# Designing a nanobody against Holliday junction resolvase

Target, Holliday junction resolvase from Bacillota: MVEFTIHGELPNLNEIIAVSKKHWSSYSRMKKTYTHLVKLHARNLPKIEQADFEITWYCKDRRQDKDNVIAGQKFIFDGLVDAGVLINDGWSQIGDIKHTFEVDKKNPRVEVRIEEVS

Starting nanobody, numbered sequentially along the chain, as is the target: QVQLVESGGGSVQAGGSLRLSCAASGYTFAISLLGWFRQAPGKEREGVAALHTFLDSTYYADSVKGRFTVSLDNAKNTVYLQMNSLKPEDTALYYCAAKIGGAGDPLDPDDYDYWGQGTQVTVSA

In silico complex, binder last:
Amino acid sequence: MVEFTIHGELPNLNEIIAVSKKHWSSYSRMKKTYTHLVKLHARNLPKIEQADFEITWYCKDRRQDKDNVIAGQKFIFDGLVDAGVLINDGWSQIGDIKHTFEVDKKNPRVEVRIEEVS
Amino acid sequence: QVQLVESGGGSVQAGGSLRLSCAASGYTFAISLLGWFRQAPGKEREGVAALHTFLDSTYYADSVKGRFTVSLDNAKNTVYLQMNSLKPEDTALYYCAAKIGGAGDPLDPDDYDYWGQGTQVTVSA
């Protein structure tokens, strides 16, 4: 069992859509930025062939719908691939994904728990 | 971690102008919102102006719209607030704030993660 924490918040679905509608280059910059943020937090993790994932979202409050929040997982998997933790984000590498939600106004973060499948 | 340092506050007569600066350092690449807030004595902190770094959109409180302009110099990691046609009601401690990622209301102080120390603006009648 391996885990890491991304401090702060990731872009939600509404923000991804708004940035994408403005211009493709704006979305490309957003993708690079948050992929890099995740890579920095995952840089010391071992290589993993296949795993189940539990992602716990510590939100500042309950204003955002849960389905909007979980769109940010895109950057989590992109970052794990870019860091070399996963070879890619396909069906062979990613098993079950479980999302859990908490409120922590003073310390918003995303906790990622990885259960390697042997 | 983001550090914010405001400057440019001072005293001015009504009708005058001031330009506030906020230098950002640290983890600045991930900032999605940069905002200016103010707090007058006995009042709650309120949003003044903000900029979304990926949308390049600007937001203003109704009370300052047309008089204040927010801008960003990416090369210097510095956000500015140009304040024109100042009124005594603009007297307050002005704060710079930043948000890392996520959606938020650009003028809601509760959505911001990092704060500067503040710079005083005083507008005399």

Every structure and every outcome below is computed: a structure prediction model's interface score, not a laboratory assay, decides how each design is judged.

## Design 1: Phe54Leu

Phe54 sits in CDR2 of the binder, and this mutation replaces its aromatic ring with a smaller, branched aliphatic chain. The model suggests that Phe54Leu leaves affinity for the target lower than before. In the starting design, Phe54 lies against Val19, Arg29, Met30, Thr33 and Tyr34, all on the target's helices. Leu54 is not placed with any confidence, so none of those contacts can be counted on. Leucine is still greasy, so the likely loss is the size and flatness of the ring. The starting design remains the best design so far.

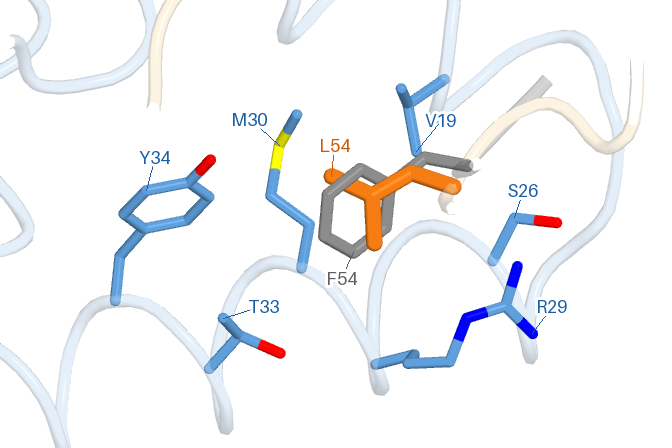
Close-up of Phe54Leu, with target residues Val19, Ser26, Arg29, Met30, Thr33 and Tyr34; the old side chain is gray, the new one orange and the target blue. Only one of the repeated predictions is pictured each time, with dashes for its possible hydrogen bonds; the text counts only contacts that most of the models share.

## Design 2: Asp113Val

Asp113 lies near the end of CDR3, and the mutation swaps its negative charge for a small hydrophobic side chain. Should Asp113Val be adopted, the target is predicted to be held more tightly. Asp113 forms a salt bridge with the target's Lys60; Val113 gives that up and rests on Pro108, in a target loop. Nearby, the binder's Lys99 is no longer crowded against the like-charged Lys60, and Ile100 gains a backbone-to-backbone hydrogen bond with the target's Glu9. A plausible reading is that a nonpolar side chain suits the proline well enough to repay the lost charge pair. Asp113Val is carried forward.

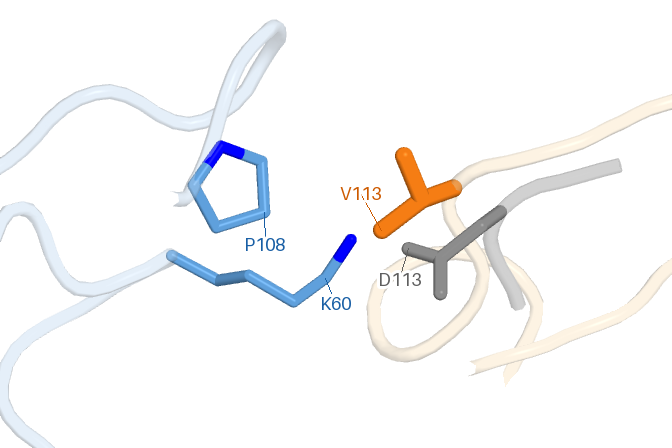
Close-up of Asp113Val, with target residues Lys60 and Pro108.

## Design 3: Ile100Leu

Ile100 is in CDR3, and this mutation only shifts the branch point of an aliphatic side chain. When Ile100Leu was modeled, the complex with the target was essentially unaffected. The main contact at this position runs from backbone to backbone, a hydrogen bond with the target's Glu9, and it is present with either residue. Ala103 also picks up a backbone hydrogen bond to the target's Glu15, without visible benefit. Two side chains of equal size and similar greasiness are probably interchangeable here. Ile100 stays.

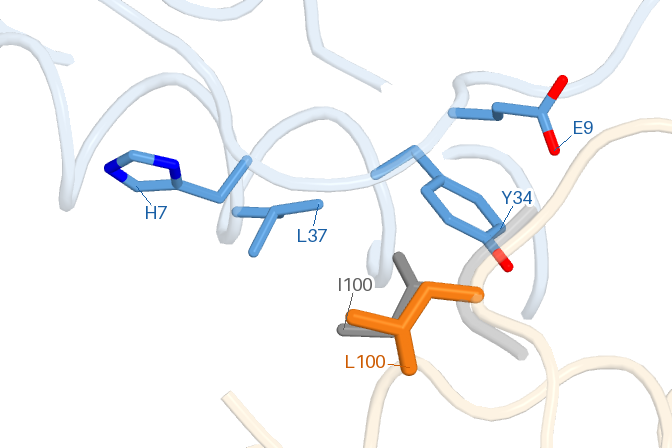
Close-up of Ile100Leu, with target residues His7, Glu9, Tyr34 and Leu37.

## Design 4: Phe29Tyr + Tyr112Phe

One mutation adds a hydroxyl to Phe29 in CDR1; the other removes one from Tyr112 in CDR3. If the pair is engineered into this binder, the target is predicted to find it a looser partner. Phe29 covers the target's Thr33, His36, Leu37 and Leu40, whereas Tyr29 keeps only Thr33 and His36. Ala30 next door also loses its contact with Leu37. Tyr112 has just a marginal contact with Lys60, and Phe112 has no lasting one. Contact with the target's leucines shrinks, but the two mutations came together and the loss can't be assigned to either. Neither is kept.

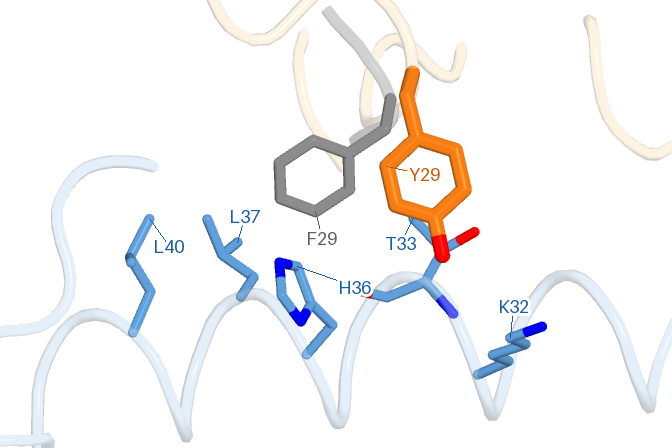
Close-up of Phe29Tyr, with target residues Lys32, Thr33, His36, Leu37 and Leu40.

## Design 5: Gly102Leu

Gly102 is in the middle of CDR3, and the mutation gives this bare position a bulky aliphatic side chain. Once the Gly102Leu variant is considered, binding of the binder to the target is expected to decrease sharply relative to the best design so far. Gly102 works entirely through its backbone, which hydrogen-bonds with the backbone of the target's Leu10 and also to Glu15. Leu102 has no reliable placement, and those bonds go with it. The likely reason is size: where the backbone itself meets the target, there may be little room for a side chain. Gly102 stays.

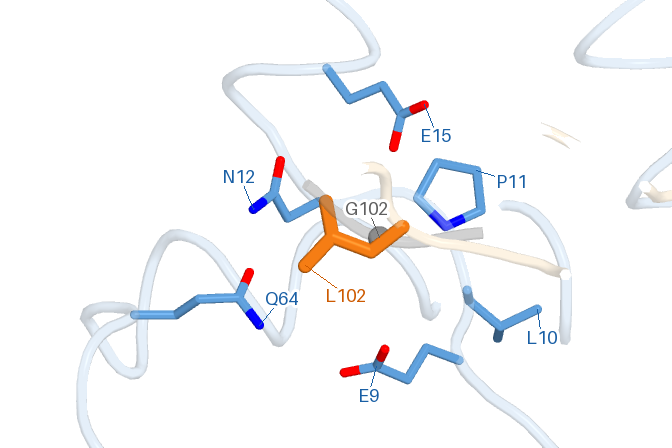
Close-up of Gly102Leu, with target residues Glu9, Leu10, Pro11, Asn12, Glu15 and Gln64.

## Design 6: Gly104Thr + Asp111Ser

Both mutations are in CDR3: Gly104 gains a small polar side chain, and Asp111 trades its charge for a hydroxyl. The model suggests that the pair leaves affinity for the target higher than before. Gly104 has no lasting contact, while Thr104 sits against the target's Gln64. Asp111 has a salt bridge with Arg63 but also lies close to the like-charged Asp61; Ser111 keeps a hydrogen bond to Arg63 without that repulsion. The binder's Asp105 now forms its own salt bridge with Arg63. Relief of the charge clash may contribute, but the pair can't be split. Both mutations join Asp113Val in the best design so far.

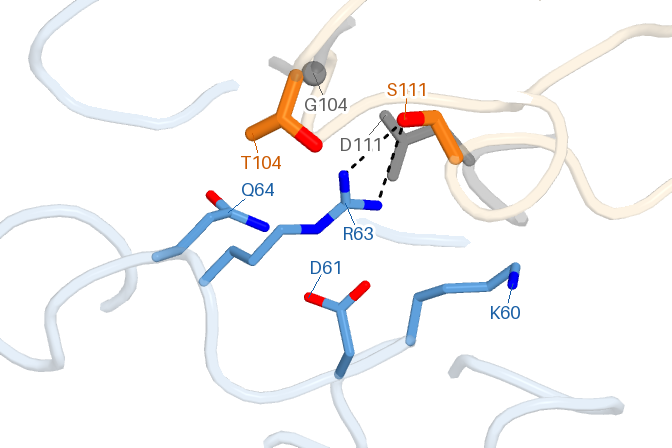
Close-up of Asp111Ser and Gly104Thr, with target residues Lys60, Asp61, Arg63 and Gln64.

## Design 7: Thr53Glu

Thr53 is in CDR2, facing the target's Arg29, and the mutation puts a longer, negatively charged side chain there. Should Thr53Glu be adopted, the target is predicted to be held more weakly. On paper the exchange looks favorable: the backbone hydrogen bond to Arg29 survives, Glu53 adds a salt bridge with the same arginine, and the binder's Asp56 adds another. Against that, Gln1 loses its contact with the target's His7, and Lys99 its contact with Lys60. These distant, modest losses don't really explain the result. Thr53 stays.

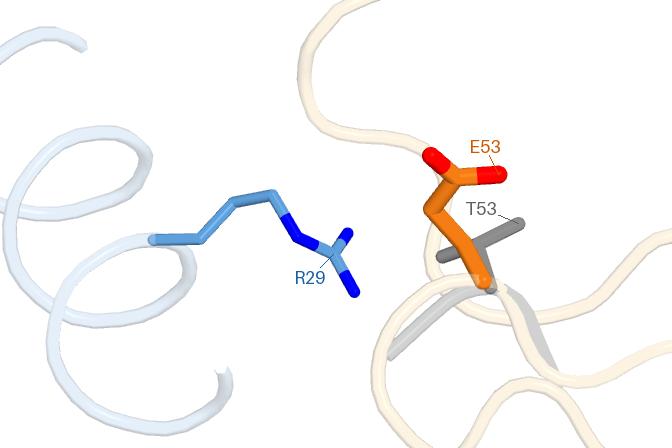
Close-up of Thr53Glu, with target residue Arg29.

## Design 8: Phe29Asp + Ala103Leu

Here Phe29 in CDR1 becomes a short acid, and the small Ala103 in CDR3 becomes a larger leucine. When the pair was modeled, the complex with the target was strongly destabilized. Phe29's packing on Thr33, His36, Leu37 and Leu40 shrinks to a graze of Thr33. Leu103 keeps the backbone hydrogen bond to Glu15, adds one to Asn12 and leans on Glu15. Elsewhere in CDR3, Lys99 comes away from Lys60, Ile100 from Gly8, and Asp110 loses a backbone hydrogen bond to Arg63. Extra bulk at 103 may disturb the loop, though this pair alone cannot show which mutation matters. Neither is kept.

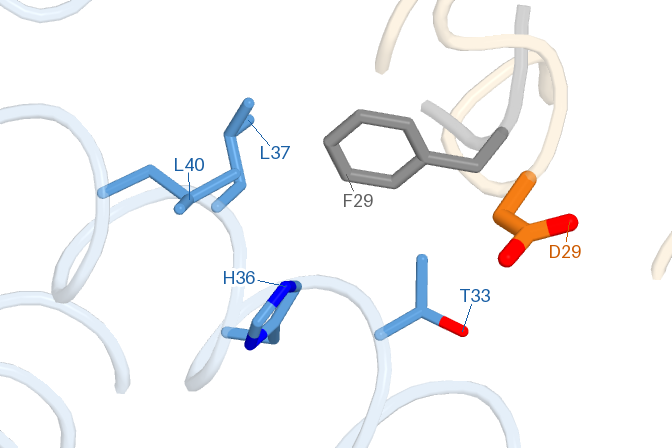
Close-up of Phe29Asp, with target residues Thr33, His36, Leu37 and Leu40.

## Design 9: Ala103Arg

Ala103 is changed again, this time alone, to a long, positively charged side chain. If Ala103Arg is engineered into this binder, the target is predicted to find it a much looser partner. Ala103 offers a backbone hydrogen bond to the target's Glu15. Arg103 loses it and merely brushes Asn12, Glu15 and Gln64, despite the opposite charge of Glu15. Lys99, Thr104 and Asp105 also lose their contacts with Lys60, Gln64 and Arg63. Size is the likely problem, with the long side chain pushing the loop out of place. Ala103 stays.

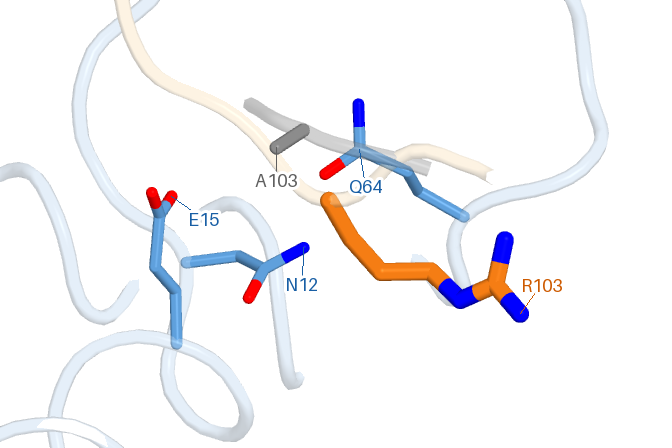
Close-up of Ala103Arg, with target residues Asn12, Glu15 and Gln64.

## Design 10: Phe29Thr + Gly102Tyr

Phe29 in CDR1 becomes a small polar residue, while Gly102 in CDR3 takes on a large aromatic one. Once this variant is considered, binding of the binder to the target is expected to decrease greatly relative to the best design so far. Thr29 keeps only a light touch on Thr33. Tyr102 does find partners, lying on Glu9, Asn12 and Gln64, but the backbone hydrogen bonds of Gly102 with Leu10 and Glu15 are gone. New side-chain contacts apparently don't replace them, which fits a need for something small at 102, although Phe29Thr may share the blame. Neither mutation is kept.

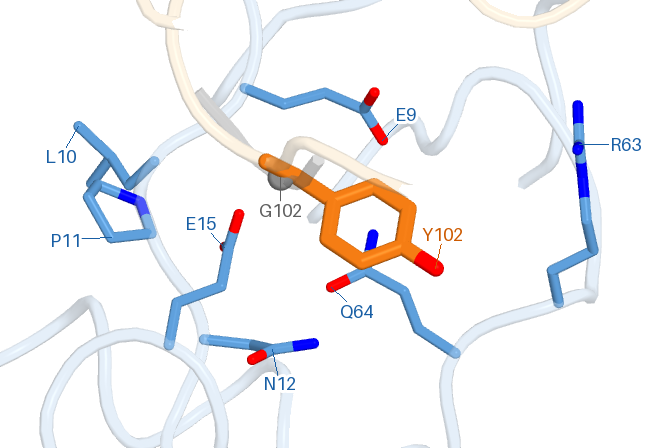
Close-up of Gly102Tyr, with target residues Glu9, Leu10, Pro11, Asn12, Glu15, Arg63 and Gln64.

## Design 11: Phe54Val + Tyr112Trp

Phe54 in CDR2 is cut down to a short aliphatic side chain, and Tyr112 in CDR3 is enlarged to tryptophan. The model suggests that the pair leaves affinity for the target much lower than before. Phe54 packs on Arg29, Met30, Thr33 and Tyr34, and Val54 has no dependable position from which to do so. Trp112 is equally uncertain, but Tyr112 had little contact to lose. The missing ring at 54 is the more visible loss, though the pair leaves the shares unsettled. Both original residues stay.

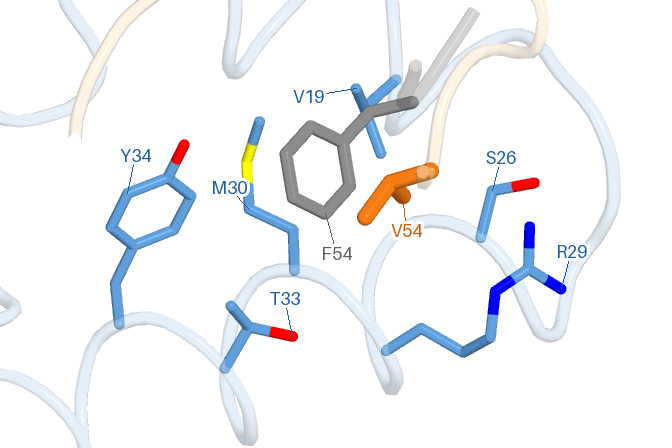
Close-up of Phe54Val, with target residues Val19, Ser26, Arg29, Met30, Thr33 and Tyr34.

## Design 12: Phe29Asp

This is the CDR1 mutation from design 8, now without its partner. Should Phe29Asp be adopted, the target is predicted to be held about equally tightly. That is surprising, because the packing on His36, Leu37 and Leu40 disappears and Asp29 barely reaches Thr33. The one gain is Ala30 settling against Tyr34, which hardly seems enough to balance the books. The contacts therefore don't explain the result. It does shift suspicion for design 8 toward Ala103Leu, or toward the combination. Phe29 stays, since the change brings no gain.

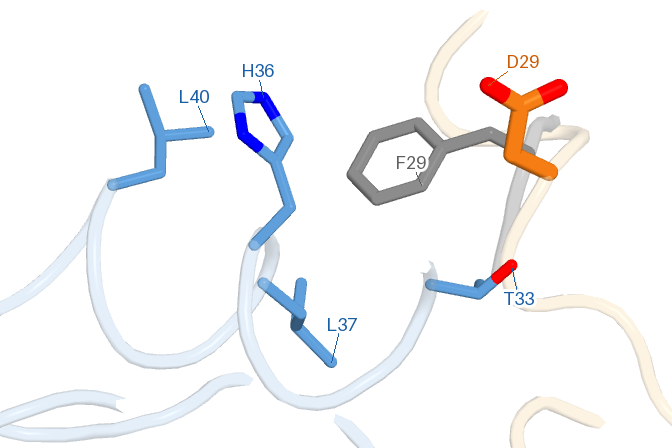
Close-up of Phe29Asp, with target residues Thr33, His36, Leu37 and Leu40.

## Design 13: Phe54Glu

Phe54 in CDR2 now gives way to a negatively charged side chain. When Phe54Glu was modeled, the complex with the target was strongly destabilized. The ring's contacts with Arg29, Met30, Thr33 and Tyr34 are lost, and Glu54 has no settled position, even with a positively charged arginine close by. A charged side chain probably cannot stand in for a ring among partly greasy neighbors. Phe54 stays.

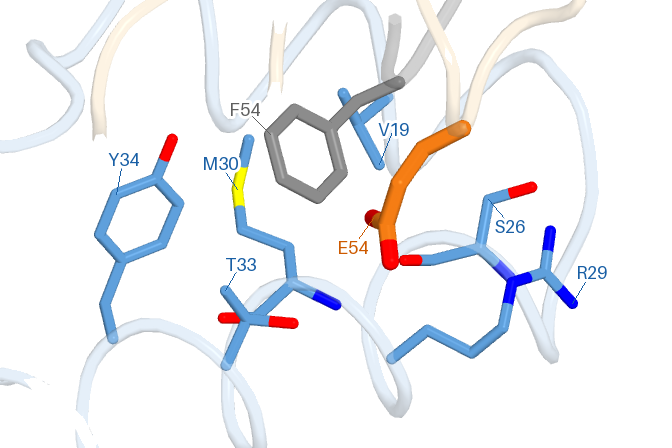
Close-up of Phe54Glu, with target residues Val19, Ser26, Arg29, Met30, Thr33 and Tyr34.

## Design 14: Ala30Ile

Ala30 is in CDR1 beside the target's Tyr34, and the mutation makes it a much bulkier aliphatic residue. If Ala30Ile is engineered into this binder, the target is predicted to find it a far looser partner. Ala30 has a backbone hydrogen bond to Tyr34 and rests on Leu37; Ile30 only skims Thr33 and Tyr34. Several CDR3 residues gain polar contacts with Lys60 and Lys105, yet Gln1, Tyr27 and Lys99 lose theirs with His7, Leu37 and Lys60. The added bulk probably prevents the close approach that alanine allows. Ala30 stays.

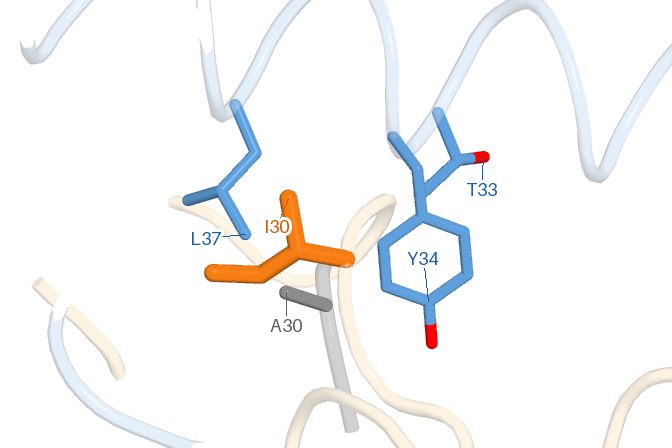
Close-up of Ala30Ile, with target residues Thr33, Tyr34 and Leu37.

## Design 15: Ile31Phe

Ile31 is in CDR1 at the edge of the interface, and the mutation exchanges an aliphatic side chain for an aromatic one. Once the Ile31Phe variant is considered, binding of the binder to the target is expected to increase relative to the best design so far. Neither residue does more than graze Tyr34. The changes are in its surroundings: Tyr27 packs on His7 and hydrogen-bonds to His41, and Tyr114 hydrogen-bonds to His7, while Gln1 leaves His7. The benefit is probably indirect, with the ring favoring a better arrangement of nearby tyrosines. Ile31Phe is carried forward with the three earlier mutations.

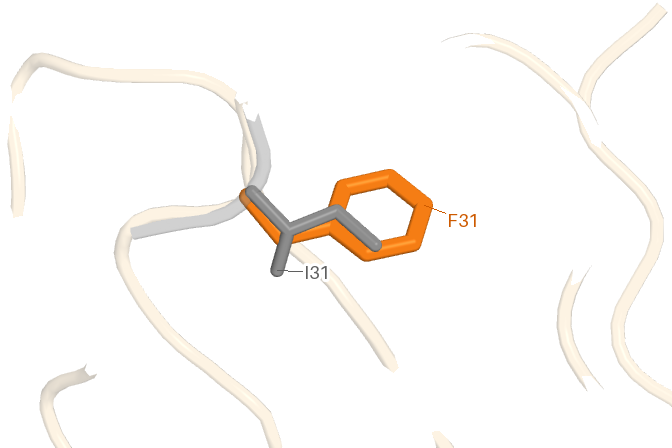
Close-up of Ile31Phe, with no target residue close enough to be drawn.

## Design 16: Ser32Phe

Ser32 is the next residue in CDR1, and it too is changed to phenylalanine. The model suggests that Ser32Phe leaves affinity for the target lower than before. Ser32 hardly meets the target, whereas Phe32 packs on Pro11, Glu15, Met30 and Tyr34. The cost appears elsewhere: Tyr27 loses its hydrogen bond to His41, Lys99 its contact with Lys60, and Gly102 its backbone hydrogen bond to Glu15. The large ring probably makes its own contacts at the expense of its neighbors'. Ser32 stays.

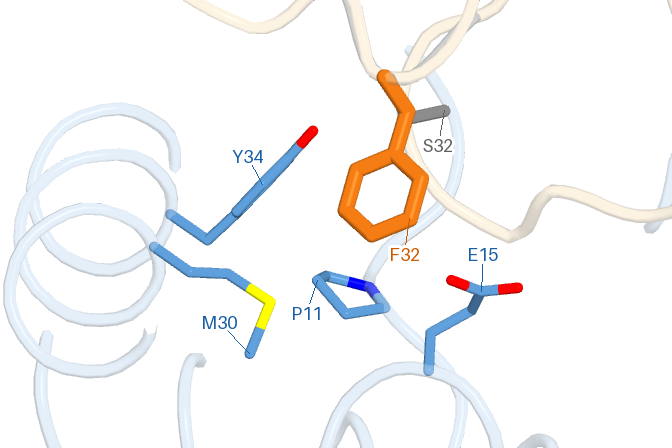
Close-up of Ser32Phe, with target residues Pro11, Glu15, Met30 and Tyr34.

## Design 17: His52Gln + Tyr112Thr

His52 in CDR2 becomes an uncharged amide, and Tyr112 in CDR3 is reduced to a small polar residue. Should the pair be adopted, the target is predicted to be held more weakly. His52 hydrogen-bonds to the target's Glu15, and Gln52 makes no lasting contact. Thr112 gains a backbone hydrogen bond to Lys60, and Asp110 a salt bridge with Lys105, but Gly102, Thr104 and Tyr114 lose contacts with Leu10, Gln64 and His7. Losing the Glu15 bond may matter, but the pair doesn't isolate it. Both original residues stay.

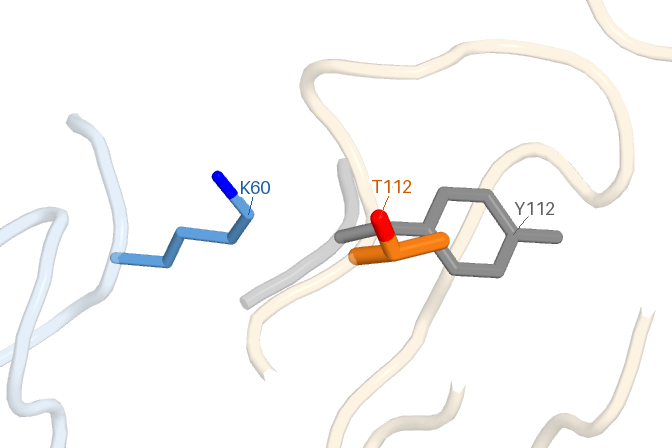
Close-up of Tyr112Thr, with target residue Lys60.

## Design 18: Gly101Ser

Gly101 is in CDR3, next to Gly102, and gains a small hydroxyl-bearing side chain. When Gly101Ser was modeled, the complex with the target was destabilized. Ser101 looks productive by itself, packing on Leu10, Pro11 and Tyr34 and hydrogen-bonding to Glu15. However, Ile100 and Gly102 lose their backbone-to-backbone hydrogen bonds with Glu9 and Leu10, and Thr104 leaves Gln64. Even a small side chain seems to disturb the loop here. Gly101 stays.

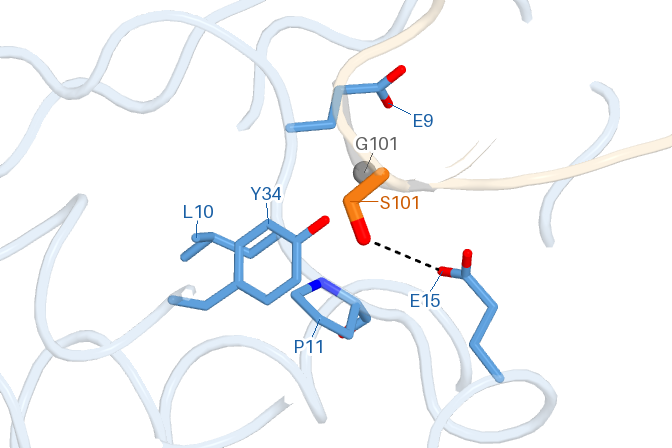
Close-up of Gly101Ser, with target residues Glu9, Leu10, Pro11, Glu15 and Tyr34.

## The best design overall

The best design is the one from design 15, carrying Ile31Phe, Gly104Thr, Asp111Ser and Asp113Val. It is predicted to bind far better than the starting nanobody.

Final sequence: QVQLVESGGGSVQAGGSLRLSCAASGYTFAFSLLGWFRQAPGKEREGVAALHTFLDSTYYADSVKGRFTVSLDNAKNTVYLQMNSLKPEDTALYYCAAKIGGATDPLDPDSYVYWGQGTQVTVSA

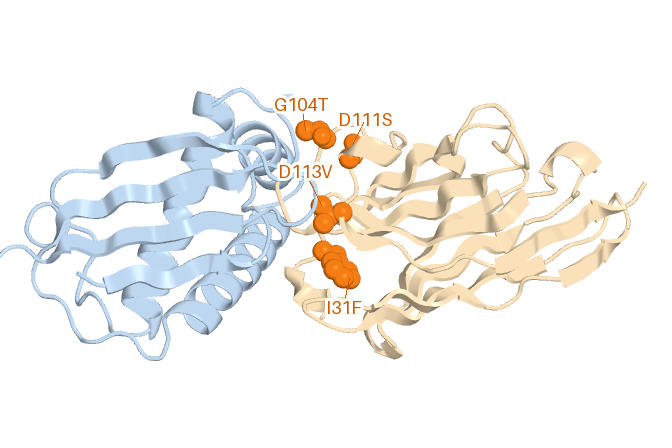
The whole final complex, with the target in pale blue, the binder in pale orange and the side chains that differ from the start as orange spheres.

## What this target wants from a binder

The predictions favor a large aromatic side chain at binder position 54, set against the target's Val19, Arg29, Met30, Thr33 and Tyr34. Leucine and glutamate both fail there on their own, and valine fails in a pair.

They also favor a slim CDR3 tip that meets the target through its backbone. Glycine at 101 and 102 and alanine at 103 support hydrogen bonds with Glu9, Leu10 and Glu15, and every larger residue tried at these positions accompanies a loss, though some came in pairs. Position 100 accepts isoleucine or leucine. In CDR1, Ala30 should stay small beside Tyr34 and Ser32 should not become phenylalanine, while phenylalanine at 31 helps, apparently through its neighbors.

Toward the end of CDR3, valine at 113 suits Pro108. Threonine at 104 and serine at 111 help as a pair, alongside acids at 105 and 108 that face Arg63. An acid close to Asp61 is best avoided, with some doubt, since that evidence comes from the pair.

Other positions are less clear. Phe29 makes many contacts, yet aspartate does about as well. Thr53 is better left alone, even though glutamate gains a salt bridge. His52 and Tyr112 were changed only in pairs, so keeping them is merely the cautious choice. The broader lesson is that a new contact is worth little if it costs the backbone hydrogen bonds around it.